Designing a minibinder for shikimate kinase

The surface this binder covers is a mostly helical patch on shikimate kinase from Planctomycetota. One target helix presents small and greasy side chains among charged ones, with a loop and the start of another helix close by. The starting design, a 94-residue minibinder, meets this patch with its second helix, its fourth strand and a neighboring loop.

Target sequence: MAESQQEPARPAPEGPRGPGWVLIGFRGSGKTTVGRALAERLGVPFVDTDEQIVRRAGRSIREIFADSGESAFRELERAMIAELNPSPAKIIAVGGGAIEDRRNVARLRKLGRIIWLDAPAAVLTARIAADPETETTRPSLTGLSPADEVATVLLRRRPLYAQACDLRVDATSDTPAVIVEVILKAFPPASA

Starting binder sequence: SREAIRAAAREFEERGSGSVEFPAGIIRLRRDPKGEPYVIMRLRAFPGIMIDLTEREFRLLKDLLRERYGLSDEALEFIQRILEEARRRAERQQ

This is the structural model for those sequences.
Amino acid sequence: MAESQQEPARPAPEGPRGPGWVLIGFRGSGKTTVGRALAERLGVPFVDTDEQIVRRAGRSIREIFADSGESAFRELERAMIAELNPSPAKIIAVGGGAIEDRRNVARLRKLGRIIWLDAPAAVLTARIAADPETETTRPSLTGLSPADEVATVLLRRRPLYAQACDLRVDATSDTPAVIVEVILKAFPPASA
Amino acid sequence: SREAIRAAAREFEERGSGSVEFPAGIIRLRRDPKGEPYVIMRLRAFPGIMIDLTEREFRLLKDLLRERYGLSDEALEFIQRILEEARRRAERQQ
Repeated sequence: MAESQQEPARPAPEGPRGPGWVLIGFRGSGKTTVGRALAERLGVPFVDTDEQIVRRAGRSIREIFADSGESAFRELERAMIAELNPSPAKIIAVGGGAIEDRRNVARLRKLGRIIWLDAPAAVLTARIAADPETETTRPSLTGLSPADEVATVLLRRRPLYAQACDLRVDATSDTPAVIVEVILKAFPPASA
Repeated sequence: SREAIRAAAREFEERGSGSVEFPAGIIRLRRDPKGEPYVIMRLRAFPGIMIDLTEREFRLLKDLLRERYGLSDEALEFIQRILEEARRRAERQQ
């Protein structure tokens, strides 16, 4: 007997969250800086999945895109996230596009509470322009100017960040130390 | 309404920020560091999201707002009009 009322699936929280903290948000939102500060404050490991992909592949993210394409990078990203253990508790920063794959979101919830670091497109554009390129820097996703790419991709992703996260934090003007205090007030470490 | 837009734009002109409610949510007017107007929007259908757009970005992203955020043509026209009014007032002050 088939269900007579079947709603379209909405992501619903499944089970308890893991013991860690997961940072999501667009490039330039401060995930790595806040993540390192949070990890230092708590005395726990910090993992940046883009850095781990680069180390394991022995190639920059630009090289992976050039050699194998974006979809190959997204599969490496998915595999990296799938491999992370929830124990011990750790801080995990993921790439800005990781939440576009529902499998990643489901896995990240098992790793910890998901915190979205958000900022206006203009702030992110300025921060990206000021940052030196690194081995984790992505190529253009759109072919647009840098400012137009940020505005376009961020507007597309905001509903996904909002749906995935347990907490949105305004990362516009606050220092990493202030942002860390906001996160810990909302999601203190487990007393065990 | 047109009167609400003008009131928000007048507040923006006088104080550097203004606010107006419309059926889809709330719009706040701001200036960037160069003095250019932009809006910050909070939409009722997406309460956890804050959307920031200049007039140029609005023109670029209008279809994405319709498609991804479900904004009606009336809502999009409202946003366009408040951005135009803000630009007009910013130009008078220069």

All structures and outcomes here are computed predictions about the interface, not measurements. Every mutation is made in the binder, and each mutant is built from and compared with the current lead, the best design up to that point.

1. Would P23->R together with A90->V be a step backward for this binder? No, the pair is predicted to be a step forward. Neither loop position 23 nor position 90, in the third helix, keeps in contact with the target before or after. The contacts therefore do not explain the gain, and neither mutation can be credited alone. This mutant becomes the current lead.

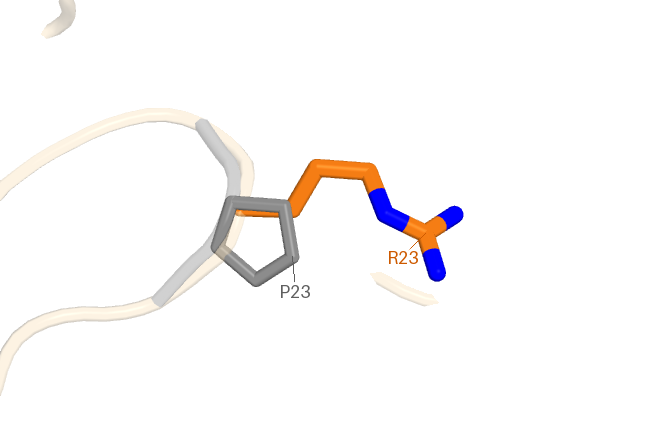
P23->R, with the old binder laid onto the new pose and no target residue near enough to draw; close-ups show the old side chain in gray, the new in orange and target residues in blue. The close-ups each come from a single predicted structure, whose polar contacts are dashed; the text counts only contacts that most of the models share.

2. How does R42->F, in the third strand, rate as a change to binding? Harmful, most likely, according to the prediction. R42 forms a salt bridge with target E7, while phenylalanine finds no lasting partner. An uncharged ring cannot replace that ion pair, which probably accounts for the decline. R42 stays.

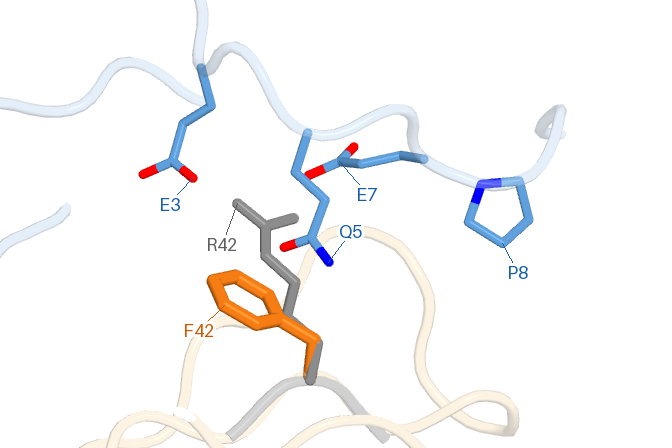
R42->F with target E3, Q5, E7 and P8.

3. If you tried I51->F in the fourth strand, what would you anticipate for binding? A steep predicted decline. I51 rests against target L155, and with phenylalanine the binder can no longer be placed reliably on the target. Both side chains are hydrophobic, so the trouble is probably the size and shape of the ring. I51 is kept.

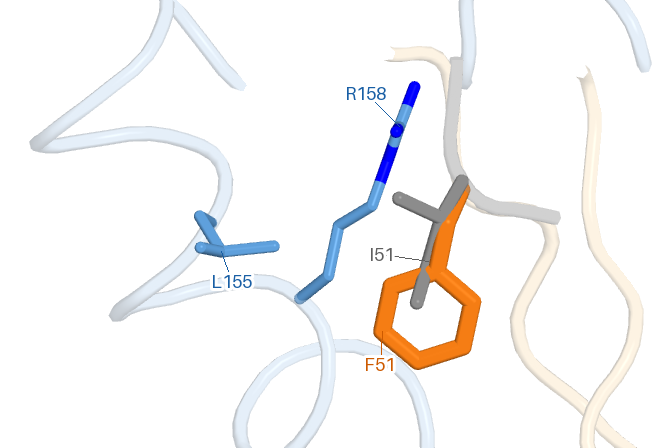
I51->F with target L155 and R158.

4. Would D52->G, next along that strand, set the binder back? Yes, predicted binding worsens sharply. D52 lies against target P120, hydrogen bonds to the backbone of target A121 and forms a salt bridge with target R158. The glycine mutant has no dependable binding position. Removing the carboxylate likely removes an anchor, and glycine may also loosen the strand. D52 remains.

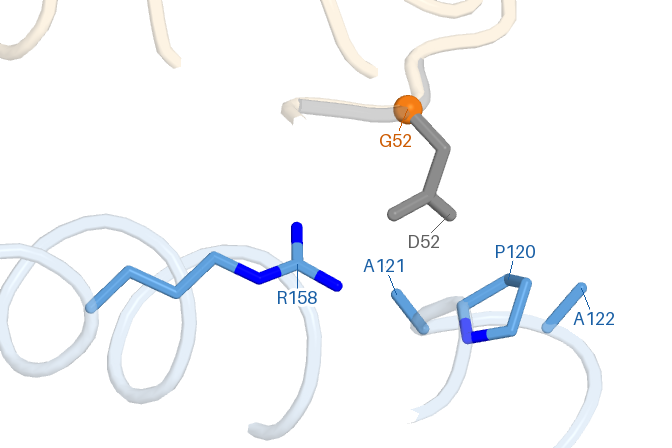
D52->G, with the mutant laid onto the earlier design's pose, beside target P120, A121, A122 and R158.

5. How would you rate L61->Q, in the second helix? Very harmful to predicted binding. L61 nestles among target A151, T152 and L155, whereas with glutamine the model cannot settle on how the proteins meet. A polar amide is probably costly to bury against this largely nonpolar surface. The current lead keeps L61.

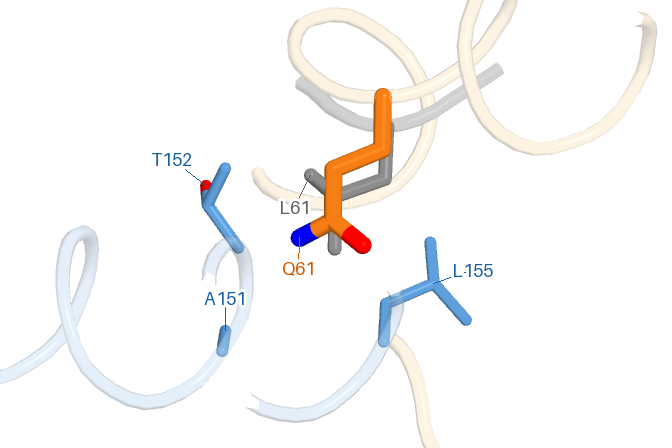
L61->Q with target A151, T152 and L155.

6. What would you expect from M50->P, in the loop before the fourth strand? A decline in modelled binding. The backbone hydrogen bond from position 50 to target R158 survives, and proline adds a contact with target R168, so the contacts do not explain the loss. Proline may strain the loop. The mutation is dropped.

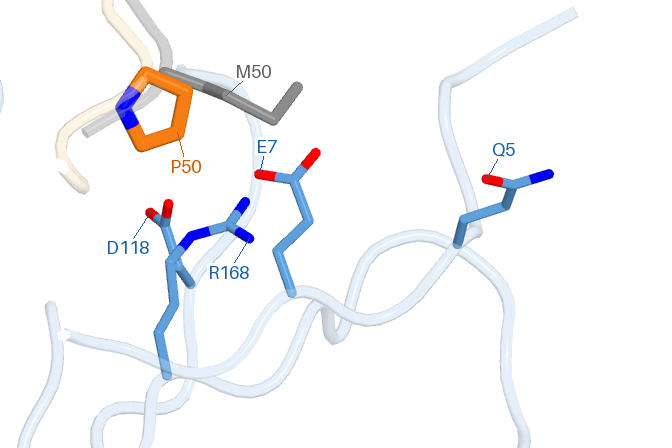
M50->P with target Q5, E7, D118 and R168.

7. Would E57->Q, in the second helix, be a step backward? No, the prediction is a step forward. Like glutamate, glutamine leans on target A151, but it also hydrogen bonds to target D148. Elsewhere, binder D52 gains a hydrogen bond to the backbone of target A122. A neutral amide plausibly suits the acidic D148 better than another negative charge does. This mutant is now the current lead.

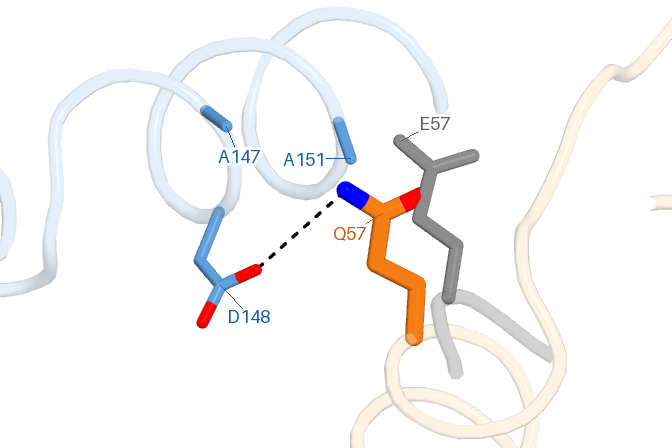
E57->Q with target A147, D148 and A151.

8. How does L64->Q, further along that helix, rate for binding? Most likely neutral, by the prediction. L64 touches target L155 and R156; glutamine still touches L155 and hydrogen bonds to the backbone of R156. Meanwhile, binder F46 loses contact with target P159, and binder R68 loses its hydrogen bond to the target R156 backbone. The gains and losses may cancel. L64 is retained.

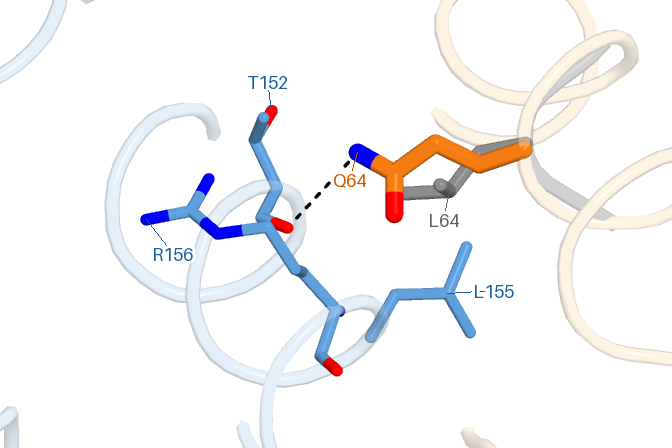
L64->Q with target T152, L155 and R156.

9. If you combined Q57->E with L64->P, what would you anticipate? A large drop in predicted binding. E57 keeps its contact with target A151 but lacks the hydrogen bond to target D148, and P64 leaves target R156 and only grazes target L155. The contact of binder F46 with target P159 and the bond from binder D52 to target A122 also go. Restoring glutamate undoes an earlier gain, and proline probably adds to the damage by distorting the helix, though it is not tested alone. Neither mutation is kept.

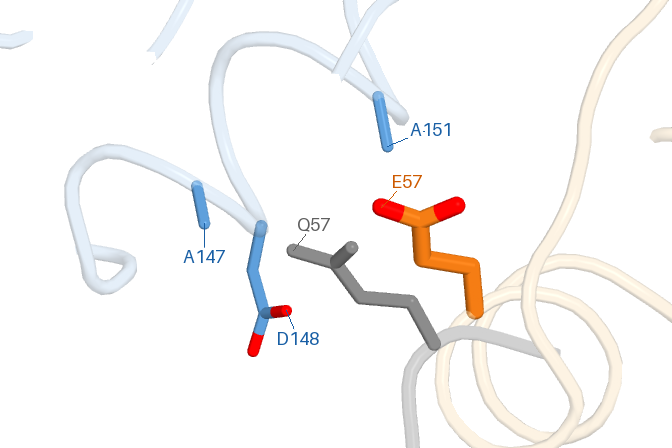
Q57->E with target A147, D148 and A151.

10. Would L65->G, also in the second helix, cost the binder anything? Yes, computed binding worsens. L65 presses against target L155, which glycine scarcely reaches. The likely cause is lost hydrophobic contact, perhaps compounded by glycine's poor support for a helix. L65 stays.

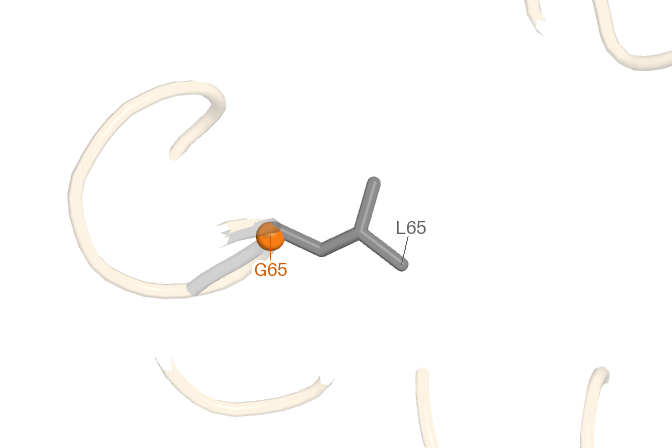
L65->G, with the old binder laid onto the new pose and no target residue near enough to draw.

11. How would you rate L60->Y, in the same helix? Most likely harmful to modelled binding. L60 sits against target D148, while tyrosine makes no persistent contact with the target. Its hydroxyl could in principle bond to an aspartate, but the larger ring seems to fit this spot poorly. L60 is kept.

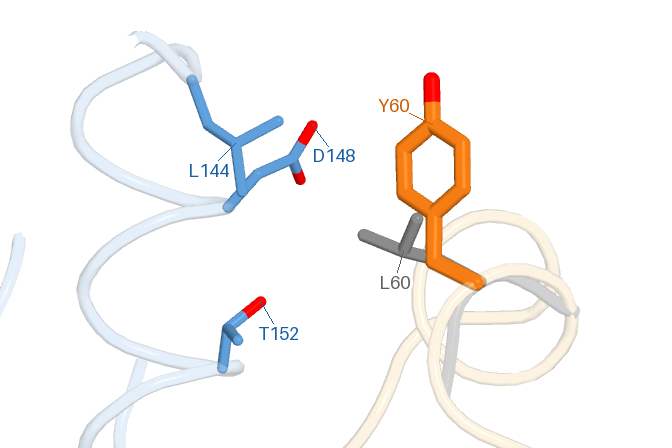
L60->Y with target L144, D148 and T152.

12. What would you expect from K34->R, in a loop? Essentially no change in predicted binding. Neither side chain holds a contact with the target, and both are positive, so the interface has little reason to respond. The current lead is unchanged.

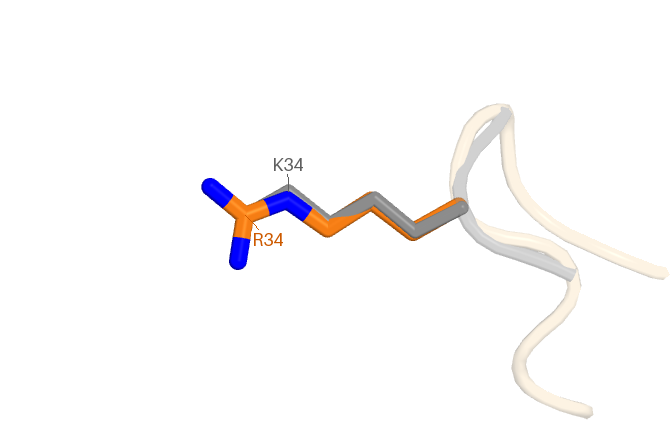
K34->R, with the old binder laid onto the new pose and no target residue near enough to draw.

13. Would L65->M be a step backward? No, the prediction is more like standing still. Methionine lies against target L155 as leucine does. Together with the glycine mutant, this suggests that position 65 needs a hydrophobic side chain with enough reach but tolerates some change in shape. L65 remains.

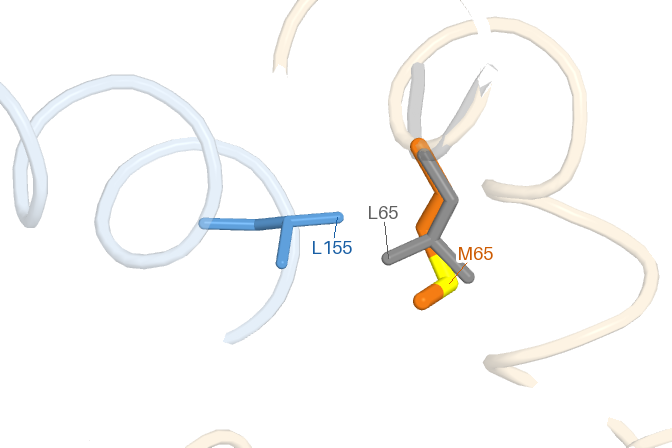
L65->M with target L155.

14. How does R68->I, late in the second helix, rate for binding? Beneficial, most likely, according to the prediction. R68 touches target R156 and hydrogen bonds to its backbone, but also brings two positive charges together. Isoleucine keeps the contact without the bond or the charge. Relief from repulsion appears to outweigh the lost hydrogen bond. This mutant becomes the current lead.

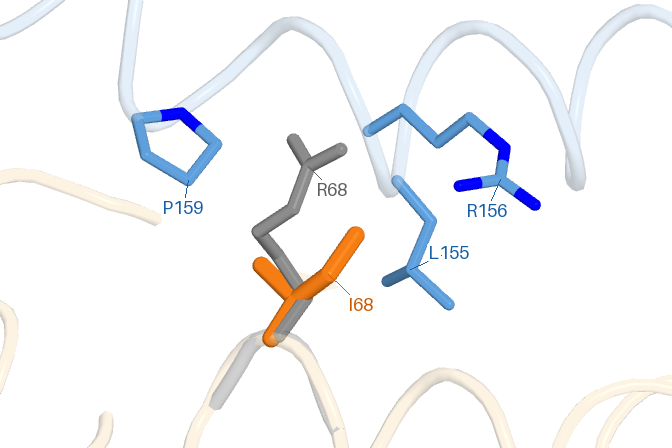
R68->I, with the old binder laid onto the new pose, beside target L155, R156 and P159.

15. If you tried I49->P, in the loop before the fourth strand, what would you anticipate? A decline in predicted binding. I49 spans target R158, P159 and A162. Proline keeps R158 and picks up target W116, but gives up P159 and A162. Its compact, rigid ring probably covers that nonpolar patch less well. I49 is retained.

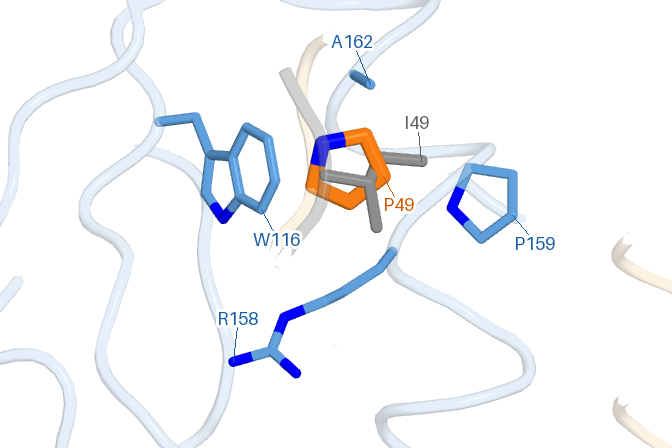
I49->P with target W116, R158, P159 and A162.

16. Would R56->Q, in the second helix, set the binder back? No, computed binding stays about level. R56 forms a salt bridge with target D148, which glutamine only brushes. The bridge seems to add little, perhaps because water competes for both charges. R56 stays in the current lead.

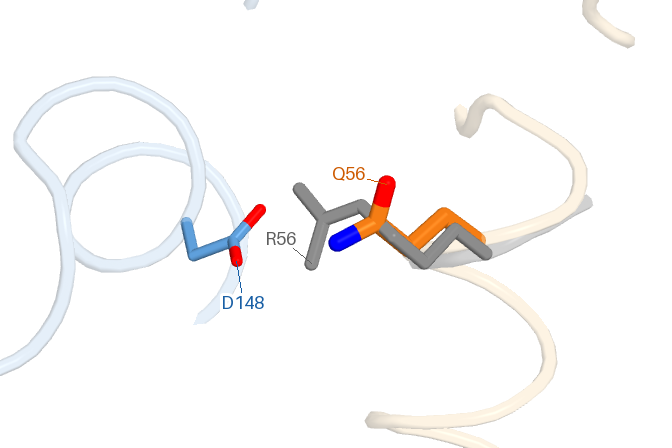
R56->Q with target D148.

The best design overall comes from mutant 14 and carries P23->R, E57->Q, R68->I and A90->V. It is predicted to bind far better than the starting design, with a confidently modelled interface.

Final binder sequence: SREAIRAAAREFEERGSGSVEFRAGIIRLRRDPKGEPYVIMRLRAFPGIMIDLTERQFRLLKDLLREIYGLSDEALEFIQRILEEARRRVERQQ

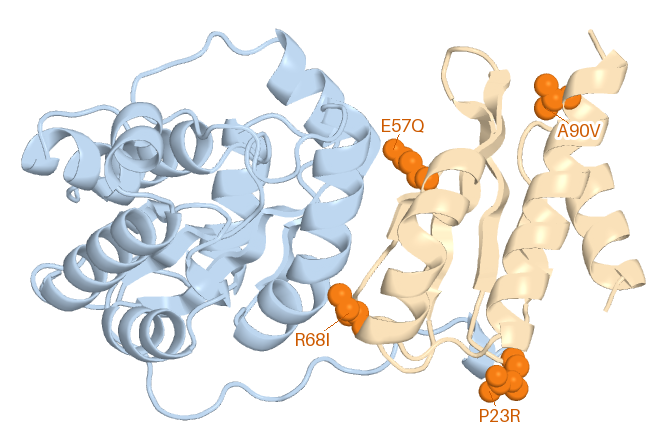
The whole final complex, with the target in pale blue, the binder in pale orange and the side chains that differ from the start as orange spheres.

The predictions favor a hydrophobic cluster around target L155. Binder I51 and L61 look especially important, with aliphatic side chains preferred over phenylalanine at 51 or glutamine at 61. Binder position 65 accepts leucine or methionine, and position 64 accepts leucine or glutamine. Binder Y69 also meets target L155 and P159, but is never varied. On either side of the cluster, binder I49 suits target P159 and A162, and binder L60 suits target D148 better than tyrosine does.

Among polar contacts, the predictions favor aspartate at binder position 52, joining target R158 and the backbone of target A121 and A122. They also favor arginine at binder position 42 for target E7, whereas the salt bridge from binder R56 appears dispensable.

Finally, the predictions favor keeping like charges apart, with glutamine at binder position 57 near target D148 and isoleucine at binder position 68 beside target R156. The Q57 hydrogen bond is absent from the final model, so removing the charge may matter more than making that bond. Substitutions to avoid, on this computed evidence, include glycine at binder positions 52 and 65, and proline at 49, 50 and probably 64.